# Mutations in a nanobody designed against an archaeal ArsR family regulator

The target is an archaeal transcriptional regulator of the ArsR family, possibly a single domain of it. The site is largely helical and combines glutamates and small polar residues with aromatic and aliphatic side chains.

Target sequence: MPDEFDFKNYKSLEEFSESLEGSKYFHGLYLRAVNHPIRREILHIVNEREKILKDEIYQVLNDKNVVSDLSVLDYNLDFLEKSLCIEKIDNTSKIYYKITQLGKVVEYLK

Starting nanobody (VHH, 114 residues): QVQLVETGGGLVQPGGSLRLSCTASGFTFPPPIMTWYRQAPGKQRELVAVIFSDGIDTNYTDSVRGRFTISRDNTKNMVYLQMNSLKPEDTAVYYCNVLLRESWGQGTQVTVSS

Predicted starting complex, target first:
Amino acid sequence: MPDEFDFKNYKSLEEFSESLEGSKYFHGLYLRAVNHPIRREILHIVNEREKILKDEIYQVLNDKNVVSDLSVLDYNLDFLEKSLCIEKIDNTSKIYYKITQLGKVVEYLK
Amino acid sequence: QVQLVETGGGLVQPGGSLRLSCTASGFTFPPPIMTWYRQAPGKQRELVAVIFSDGIDTNYTDSVRGRFTISRDNTKNMVYLQMNSLKPEDTAVYYCNVLLRESWGQGTQVTVSS
């Protein structure tokens, strides 16, 4: 799991991001997240669709022999979510992901 | 209260250059992660460039990579976007903002047309 940060001293994520502490936190997390071949492949897949099921991401990666273990996918999706590169949409019965604006600027998304 | 004012837009011919400026104030500490976005008519606002707090690490959307340069001067609370080799598809209102902030300034219009 990526490092967790305790936001108790901040009223919101927006307030945190406007601070020096928050800027350093997101800077470090982003660099770690996007400098990994599996996570770049996930970003490419999610960016091709407006919204994509987690199961579809798994199928594409498994078909390419990039990921065979669902726990590896779960770890990398969580990392990308916490780094603000993708957004999780949990509709109680299905889990979807969509790319964020920050995820779109990652070089070599194709 | 964070306030962001964009300037430097204008009308320019294809292949031309413009330098946009963003005056940013109201931060407890000067160096948040700063962004430039643009919004063309009828399109969603899109992130164009990001610059991290140290002023060194940057990233860009593919359509502007190699043509646009984001920079900052933390002593003046300024963020800049140098736009070179401008194309008609760069026509948009340009906005600067702090990462994750959801309030927007007026923006500055860039029009690339013969």

Numbering is sequential along each chain and follows no antibody scheme. All structures and outcomes here are computed predictions, not experimental measurements.

Initially, the binder's CDR1 loop meets target E18, L20, S23 and F26, while CDR2 meets H27, Y30 and V105. CDR3 reaches target L13, E14, S17, E18, F26 and L84, and the framework lies against Q101, L102, V105 and E107.

## Trial 1: P30S and P32K

Mutating the binder from P to S at position 30 and P to K at position 32 is predicted to weaken binding greatly. Originally, P32 rests against target E18, while P30 has no consistent partner. The variant cannot be placed reliably; removing both prolines may loosen CDR1.

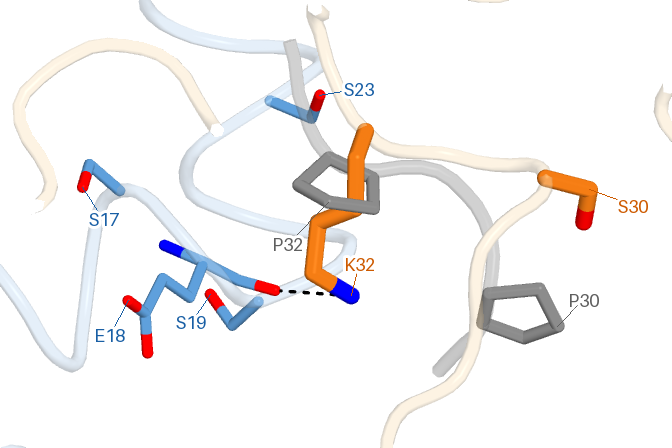
P30S and P32K near target S17, E18, S19 and S23, with old side chains gray, new ones orange and target residues blue. Dashes in these pictures mark polar contacts in a single prediction; the text goes by what most predictions agree on, which may be fewer bonds.

## Trial 2: D57H and V98T

With D to H at position 57 and V to T at position 98, predicted binding is much weaker than for the starting design. D57 hydrogen-bonds to target H27, and V98 touches target E18. The variant has no dependable pose, although losing the carboxylate beside H27 is a plausible cost.

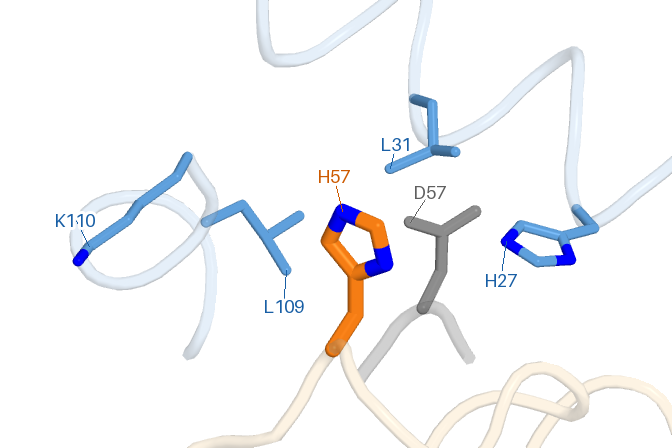
D57H beside target H27, L31, L109 and K110.

## Trial 3: F27L and R101K

Changing F to L at position 27 and R to K at position 101 is predicted to weaken binding sharply. F27 only grazes target E18, and R101 lies against target E14. These modest contacts do not explain the result, and the variant's placement is uncertain.

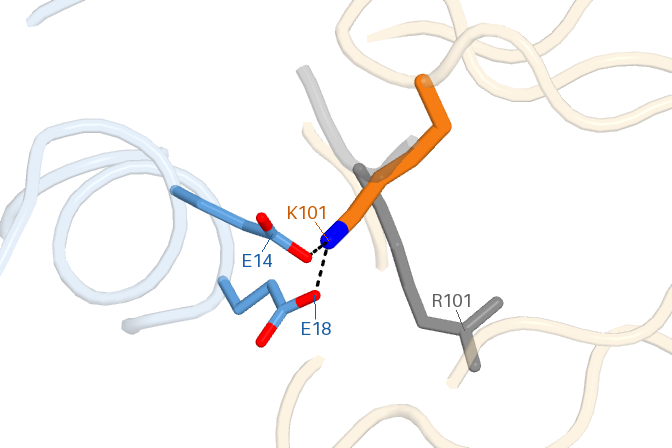
R101K beside target E14 and E18.

## Trial 4: F52L and D57W

Predicted binding weakens greatly after F to L at position 52 and D to W at position 57. The mutations remove a ring that meets target H27 and Y30 and a carboxylate bonded to H27. Either loss could matter, but no reliable complex emerges to show new contacts.

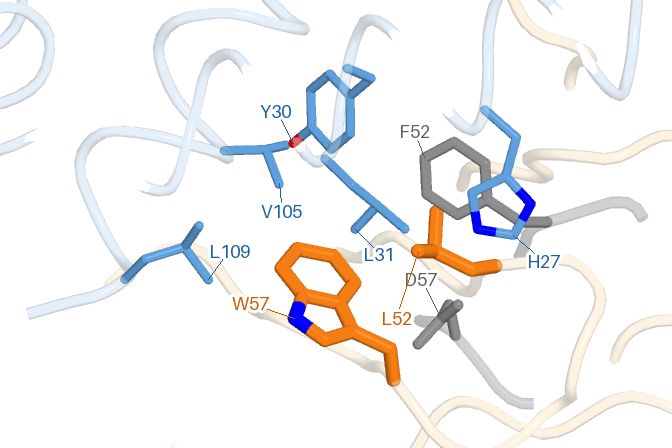
F52L and D57W among target H27, Y30, L31 and V105.

## Trial 5: I33P and N59L

The pair I to P at position 33 and N to L at position 59 is predicted to weaken binding severely. I33 touches target S23 and F26 and hydrogen-bonds to S23 through its backbone. N59 bonds to target Y30 and the V105 backbone. The new pose is unresolved, but proline lacks a backbone NH and leucine a polar side chain, so these bonds may suffer.

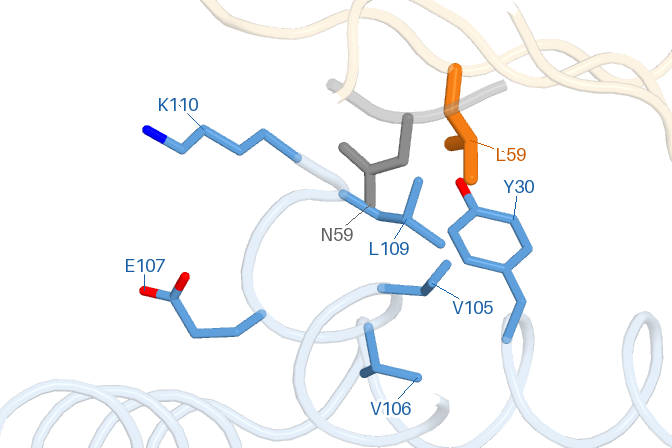
N59L near target Y30, V105 and L109.

## Trial 6: S53N and D57S

Introducing S to N at position 53 and D to S at position 57 gives far weaker predicted binding. S53 brushes target S23, while D57 bonds to target H27. Serine might be too short to keep that bond, though the variant cannot be positioned with confidence. The starting design remains the best design so far.

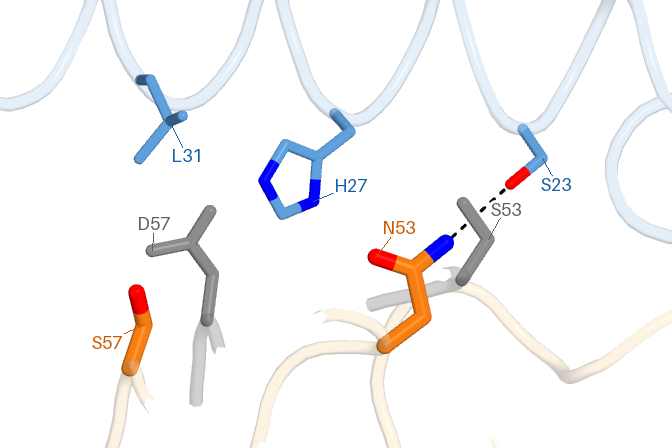
S53N and D57S near target S23, H27 and L31.

## Trial 7: I33N and F52W

Mutating I to N at position 33 and F to W at position 52 is predicted to strengthen binding. N33 gives up the contact with target F26 but stays against S23, hydrogen-bonding to its backbone. W52 still meets target H27 and Y30, and its larger ring may cover them more fully. The pose shifts, bringing binder L47 and V50 against target L109 and binder N59 against Y30, while binder L100 leaves target L13. Both mutations are carried forward.

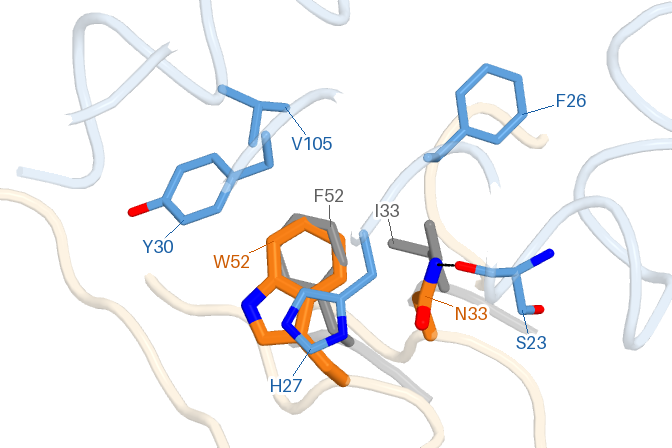
I33N and F52W beside target S23, F26, H27 and Y30.

## Trial 8: D54E and L100I

Against this new design, D to E at position 54 and L to I at position 100 are predicted to weaken binding. D54 skims target H27, whereas E54 reaches K24. L100 contacts target S17, F26 and Q101; I100 keeps F26 and makes a backbone hydrogen bond to S17, as binder L99 loses its own. Isoleucine's branching near the backbone may fit less well here.

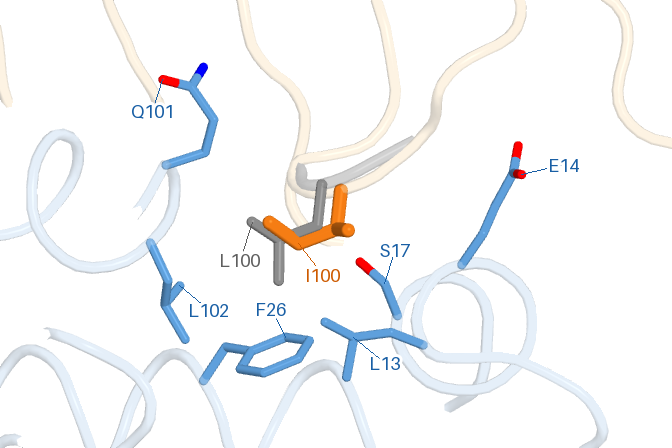
L100I among target L13, S17, F26 and Q101.

## Trial 9: V98H and E102K

With V to H at position 98 and E to K at position 102, predicted binding strengthens. H98 keeps valine's contact with target E18 and adds a hydrogen bond. K102 loses the backbone bond to target E14, but the charge reversal may suit this acidic stretch. In the shifted pose, binder F27 meets target E18, binder L47 engages target Q101, and contacts with target L109 disappear. Both mutations are retained.

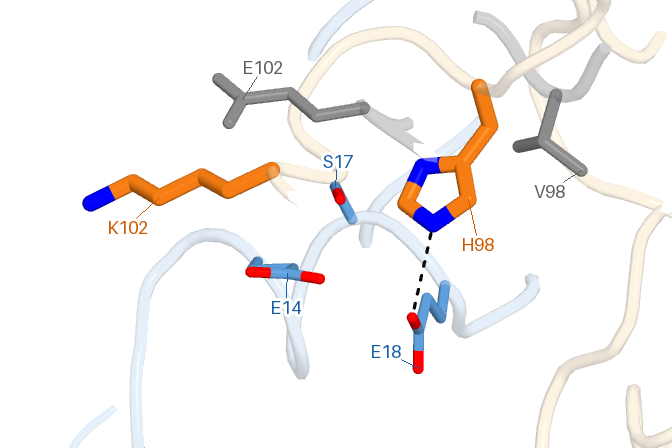
V98H and E102K beside target E14, S17 and E18.

## Trial 10: V50F and H98Y

Changing V to F at position 50 and H to Y at position 98 is predicted to weaken binding greatly. V50 scarcely reaches target L102 and V105, whereas F50 presses against Y30 and V105. Y98 preserves the interactions with target E18. Despite gains elsewhere, binder N59 loses target Y30, and binder N33 loses its bond to the target S23 backbone. The added ring at position 50 may crowd out useful polar contacts.

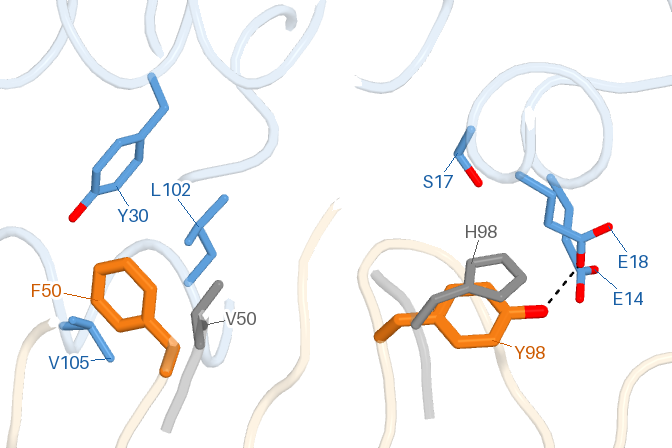
V50F and H98Y with target E18, Y30, L102 and V105.

## Trial 11: F27Y and D57E

Predicted binding weakens after F to Y at position 27 and D to E at position 57. Y27 loses the contact with target E18. E57 touches target H27 and L31 but lacks aspartate's hydrogen bond to H27, suggesting that length matters as well as charge.

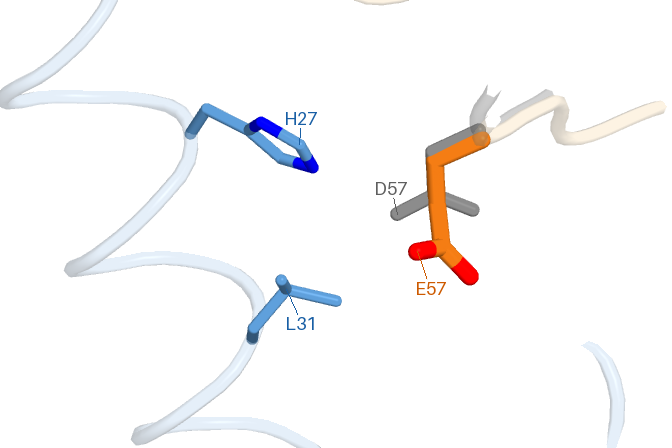
D57E beside target H27 and L31.

## Trial 12: F27R and N33G

The pair F to R at position 27 and N to G at position 33 leaves predicted binding essentially unchanged. R27 exchanges ring contact with target E18 for a hydrogen bond to its backbone. G33 bonds to target S23 through its own backbone, without asparagine's packing. Binder R101 gains a salt bridge to E18 as binder H98 loses its hydrogen bond there. Gains and losses may cancel, and neither mutation is kept.

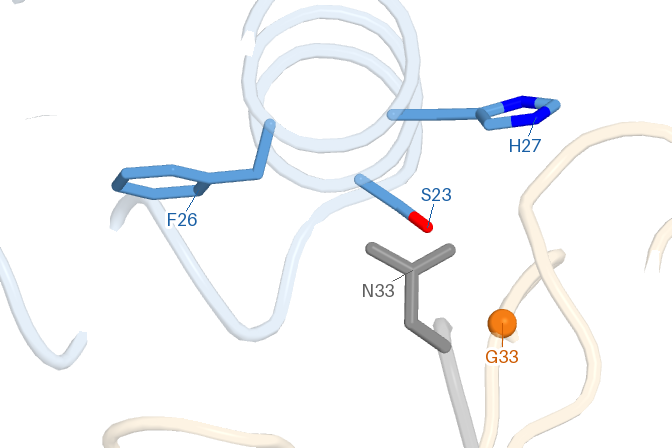
N33G near target S23, F26 and H27.

## Trial 13: N33S and D57E

Introducing N to S at position 33 and D to E at position 57 is predicted to weaken binding. S33 still hydrogen-bonds to target S23 but no longer nestles against it. E57 again touches target H27 without a hydrogen bond, supporting a preference for aspartate, although this mutation is not isolated.

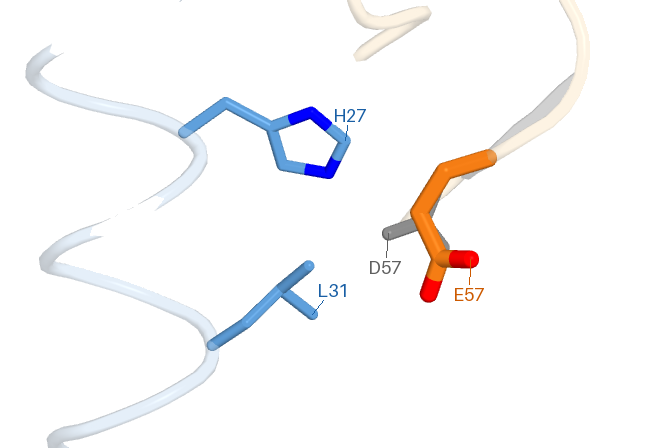
D57E next to target H27 and L31.

## Trial 14: F27M and P32L

Predicted binding strengthens after F to M at position 27 and P to L at position 32. M27 lets go of target E18, while L32 extends proline's contact with E18 to include S19. Binder Q1 gains a hydrogen bond to target E14, S53 meets target S23, and R101 moves from target E14 to E18. These gains may outweigh losses such as the bond from binder H98 to E18. Both mutations join the best design so far.

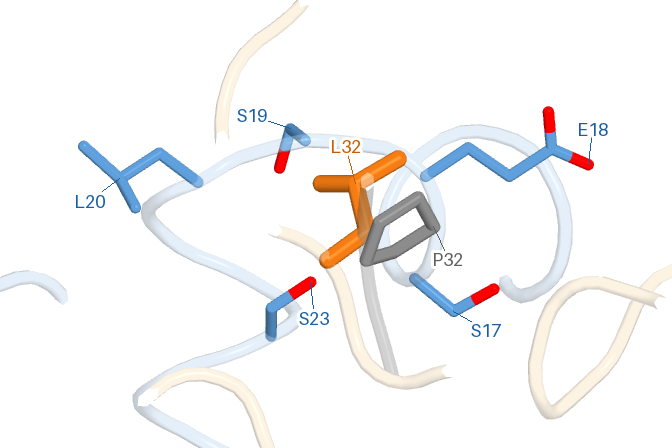
P32L beside target E18, S19, L20 and S23.

## Trial 15: S53N and D54S

Mutating S to N at position 53 and D to S at position 54 is predicted to weaken binding sharply. S53 and D54 rest against target S23 and H27, respectively; N53 only grazes H27, and S54 has no lasting partner. The pose shifts and binder L32 loses target E18 and S19, suggesting that this CDR2 turn also helps position CDR1.

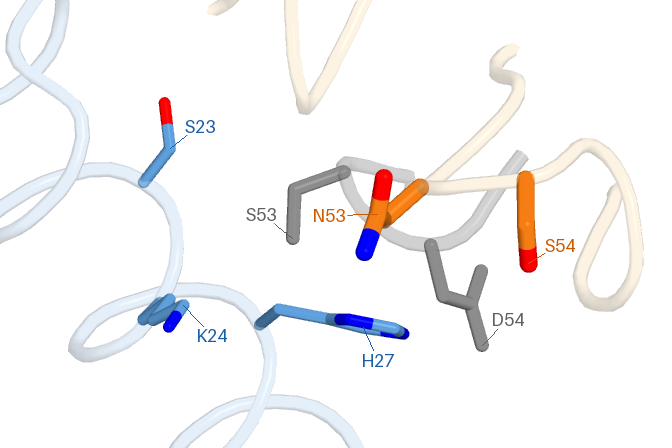
S53N and D54S near target S23, K24 and H27.

## Trial 16: W52L and L100M

With W to L at position 52 and L to M at position 100, predicted binding is far weaker. W52 covers target H27, Y30 and L102, while L100 sits among target L13, S17, F26 and L84. The variant yields no trustworthy pose. Both replacements are hydrophobic, so shape probably matters at one or both positions.

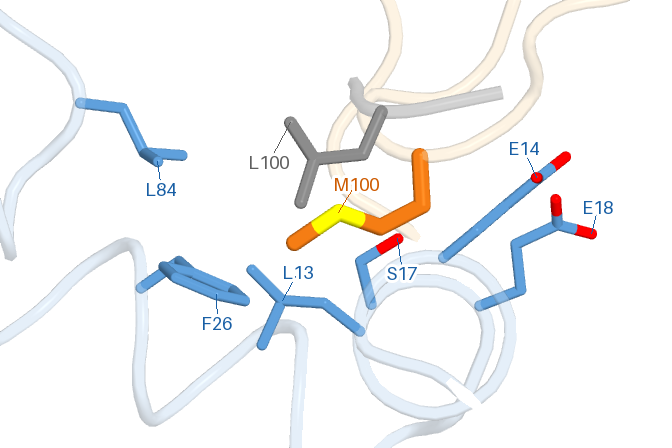
L100M, with the variant laid onto the earlier design's pose, among target L13, S17, F26 and L84.

## Trial 17: R101N and K102R

Changing R to N at position 101 and K to R at position 102 is predicted to weaken binding. N101 replaces the salt bridge to target E18 with hydrogen bonds to E14 and E18. K102 has a backbone bond to target E14 in the best design so far, which R102 lacks, and binder Q1 also loses its bond there. Neutral asparagine may compensate poorly for the missing charge.

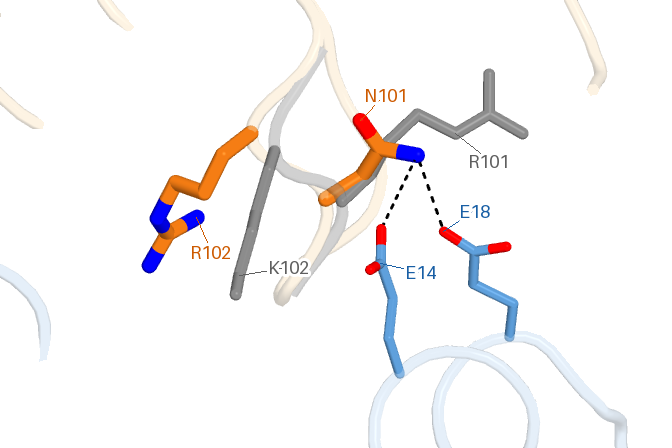
R101N and K102R beside target E14 and E18.

## Trial 18: L32P and D54N

The pair L to P at position 32 and D to N at position 54 gives weaker predicted binding. The restored proline loses target E18 and S19 and only brushes S23. N54 retains little of aspartate's contact with target H27, and binder Q1 loses its bond to target E14. Looser contact in both loops may account for the result.

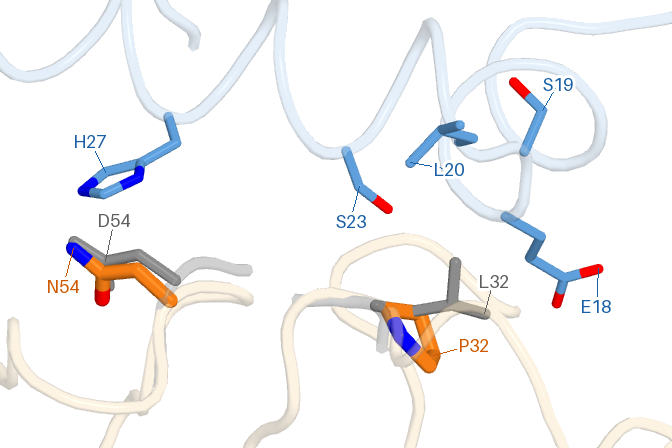
L32P and D54N near target E18, S19, S23 and H27.

## The final design

The best design overall comes from trial 14 and carries F27M, P32L, I33N, F52W, V98H and E102K. It is predicted to bind far more strongly than the starting design, with a confidently modelled interface.

Final sequence: QVQLVETGGGLVQPGGSLRLSCTASGMTFPPLNMTWYRQAPGKQRELVAVIWSDGIDTNYTDSVRGRFTISRDNTKNMVYLQMNSLKPEDTAVYYCNHLLRKSWGQGTQVTVSS

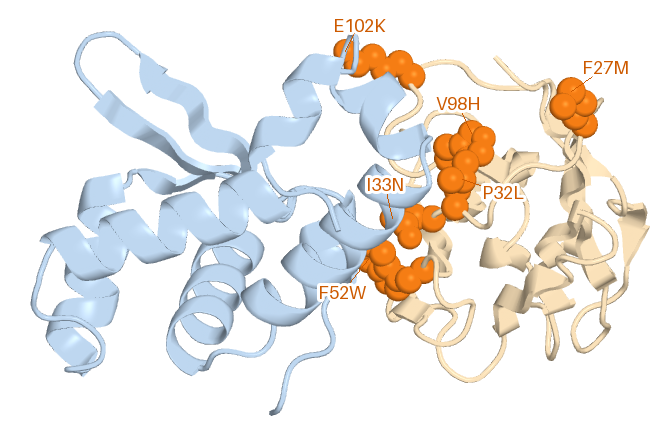
The final complex, with the target pale blue, the binder pale orange and side chains that differ from the start as orange spheres.

## What the predictions favor

Because mutations come in pairs, preferences at single positions are inferences. The predictions favor two hydrophobic anchors: a large aromatic at binder position 52 against target H27, Y30 and L102, and leucine at 100 among target L13, F26 and L84. Leucine at 32 adds contact with target E18 and S19, while framework L47, never varied, covers target Q101, L102 and V105.

Around these, short polar side chains are favored. Binder N33 and S53 meet target S23, D54 and D57 meet target H27, and N59 bridges target Y30 and V105. Facing target E14 and E18, the favored CDR3 combines H98 with positively charged R101 and K102. Binder position 27 appears to need no direct contact.

The predictions disfavor variants with leucine at 52, a bulky ring at 50, proline at 33, or replacements of S53, D54, D57, N59, L100 or R101. Even conservative exchanges, such as D to E or L to I, accompany weaker predicted binding, suggesting that this site is selective for side-chain length and shape as well as chemistry.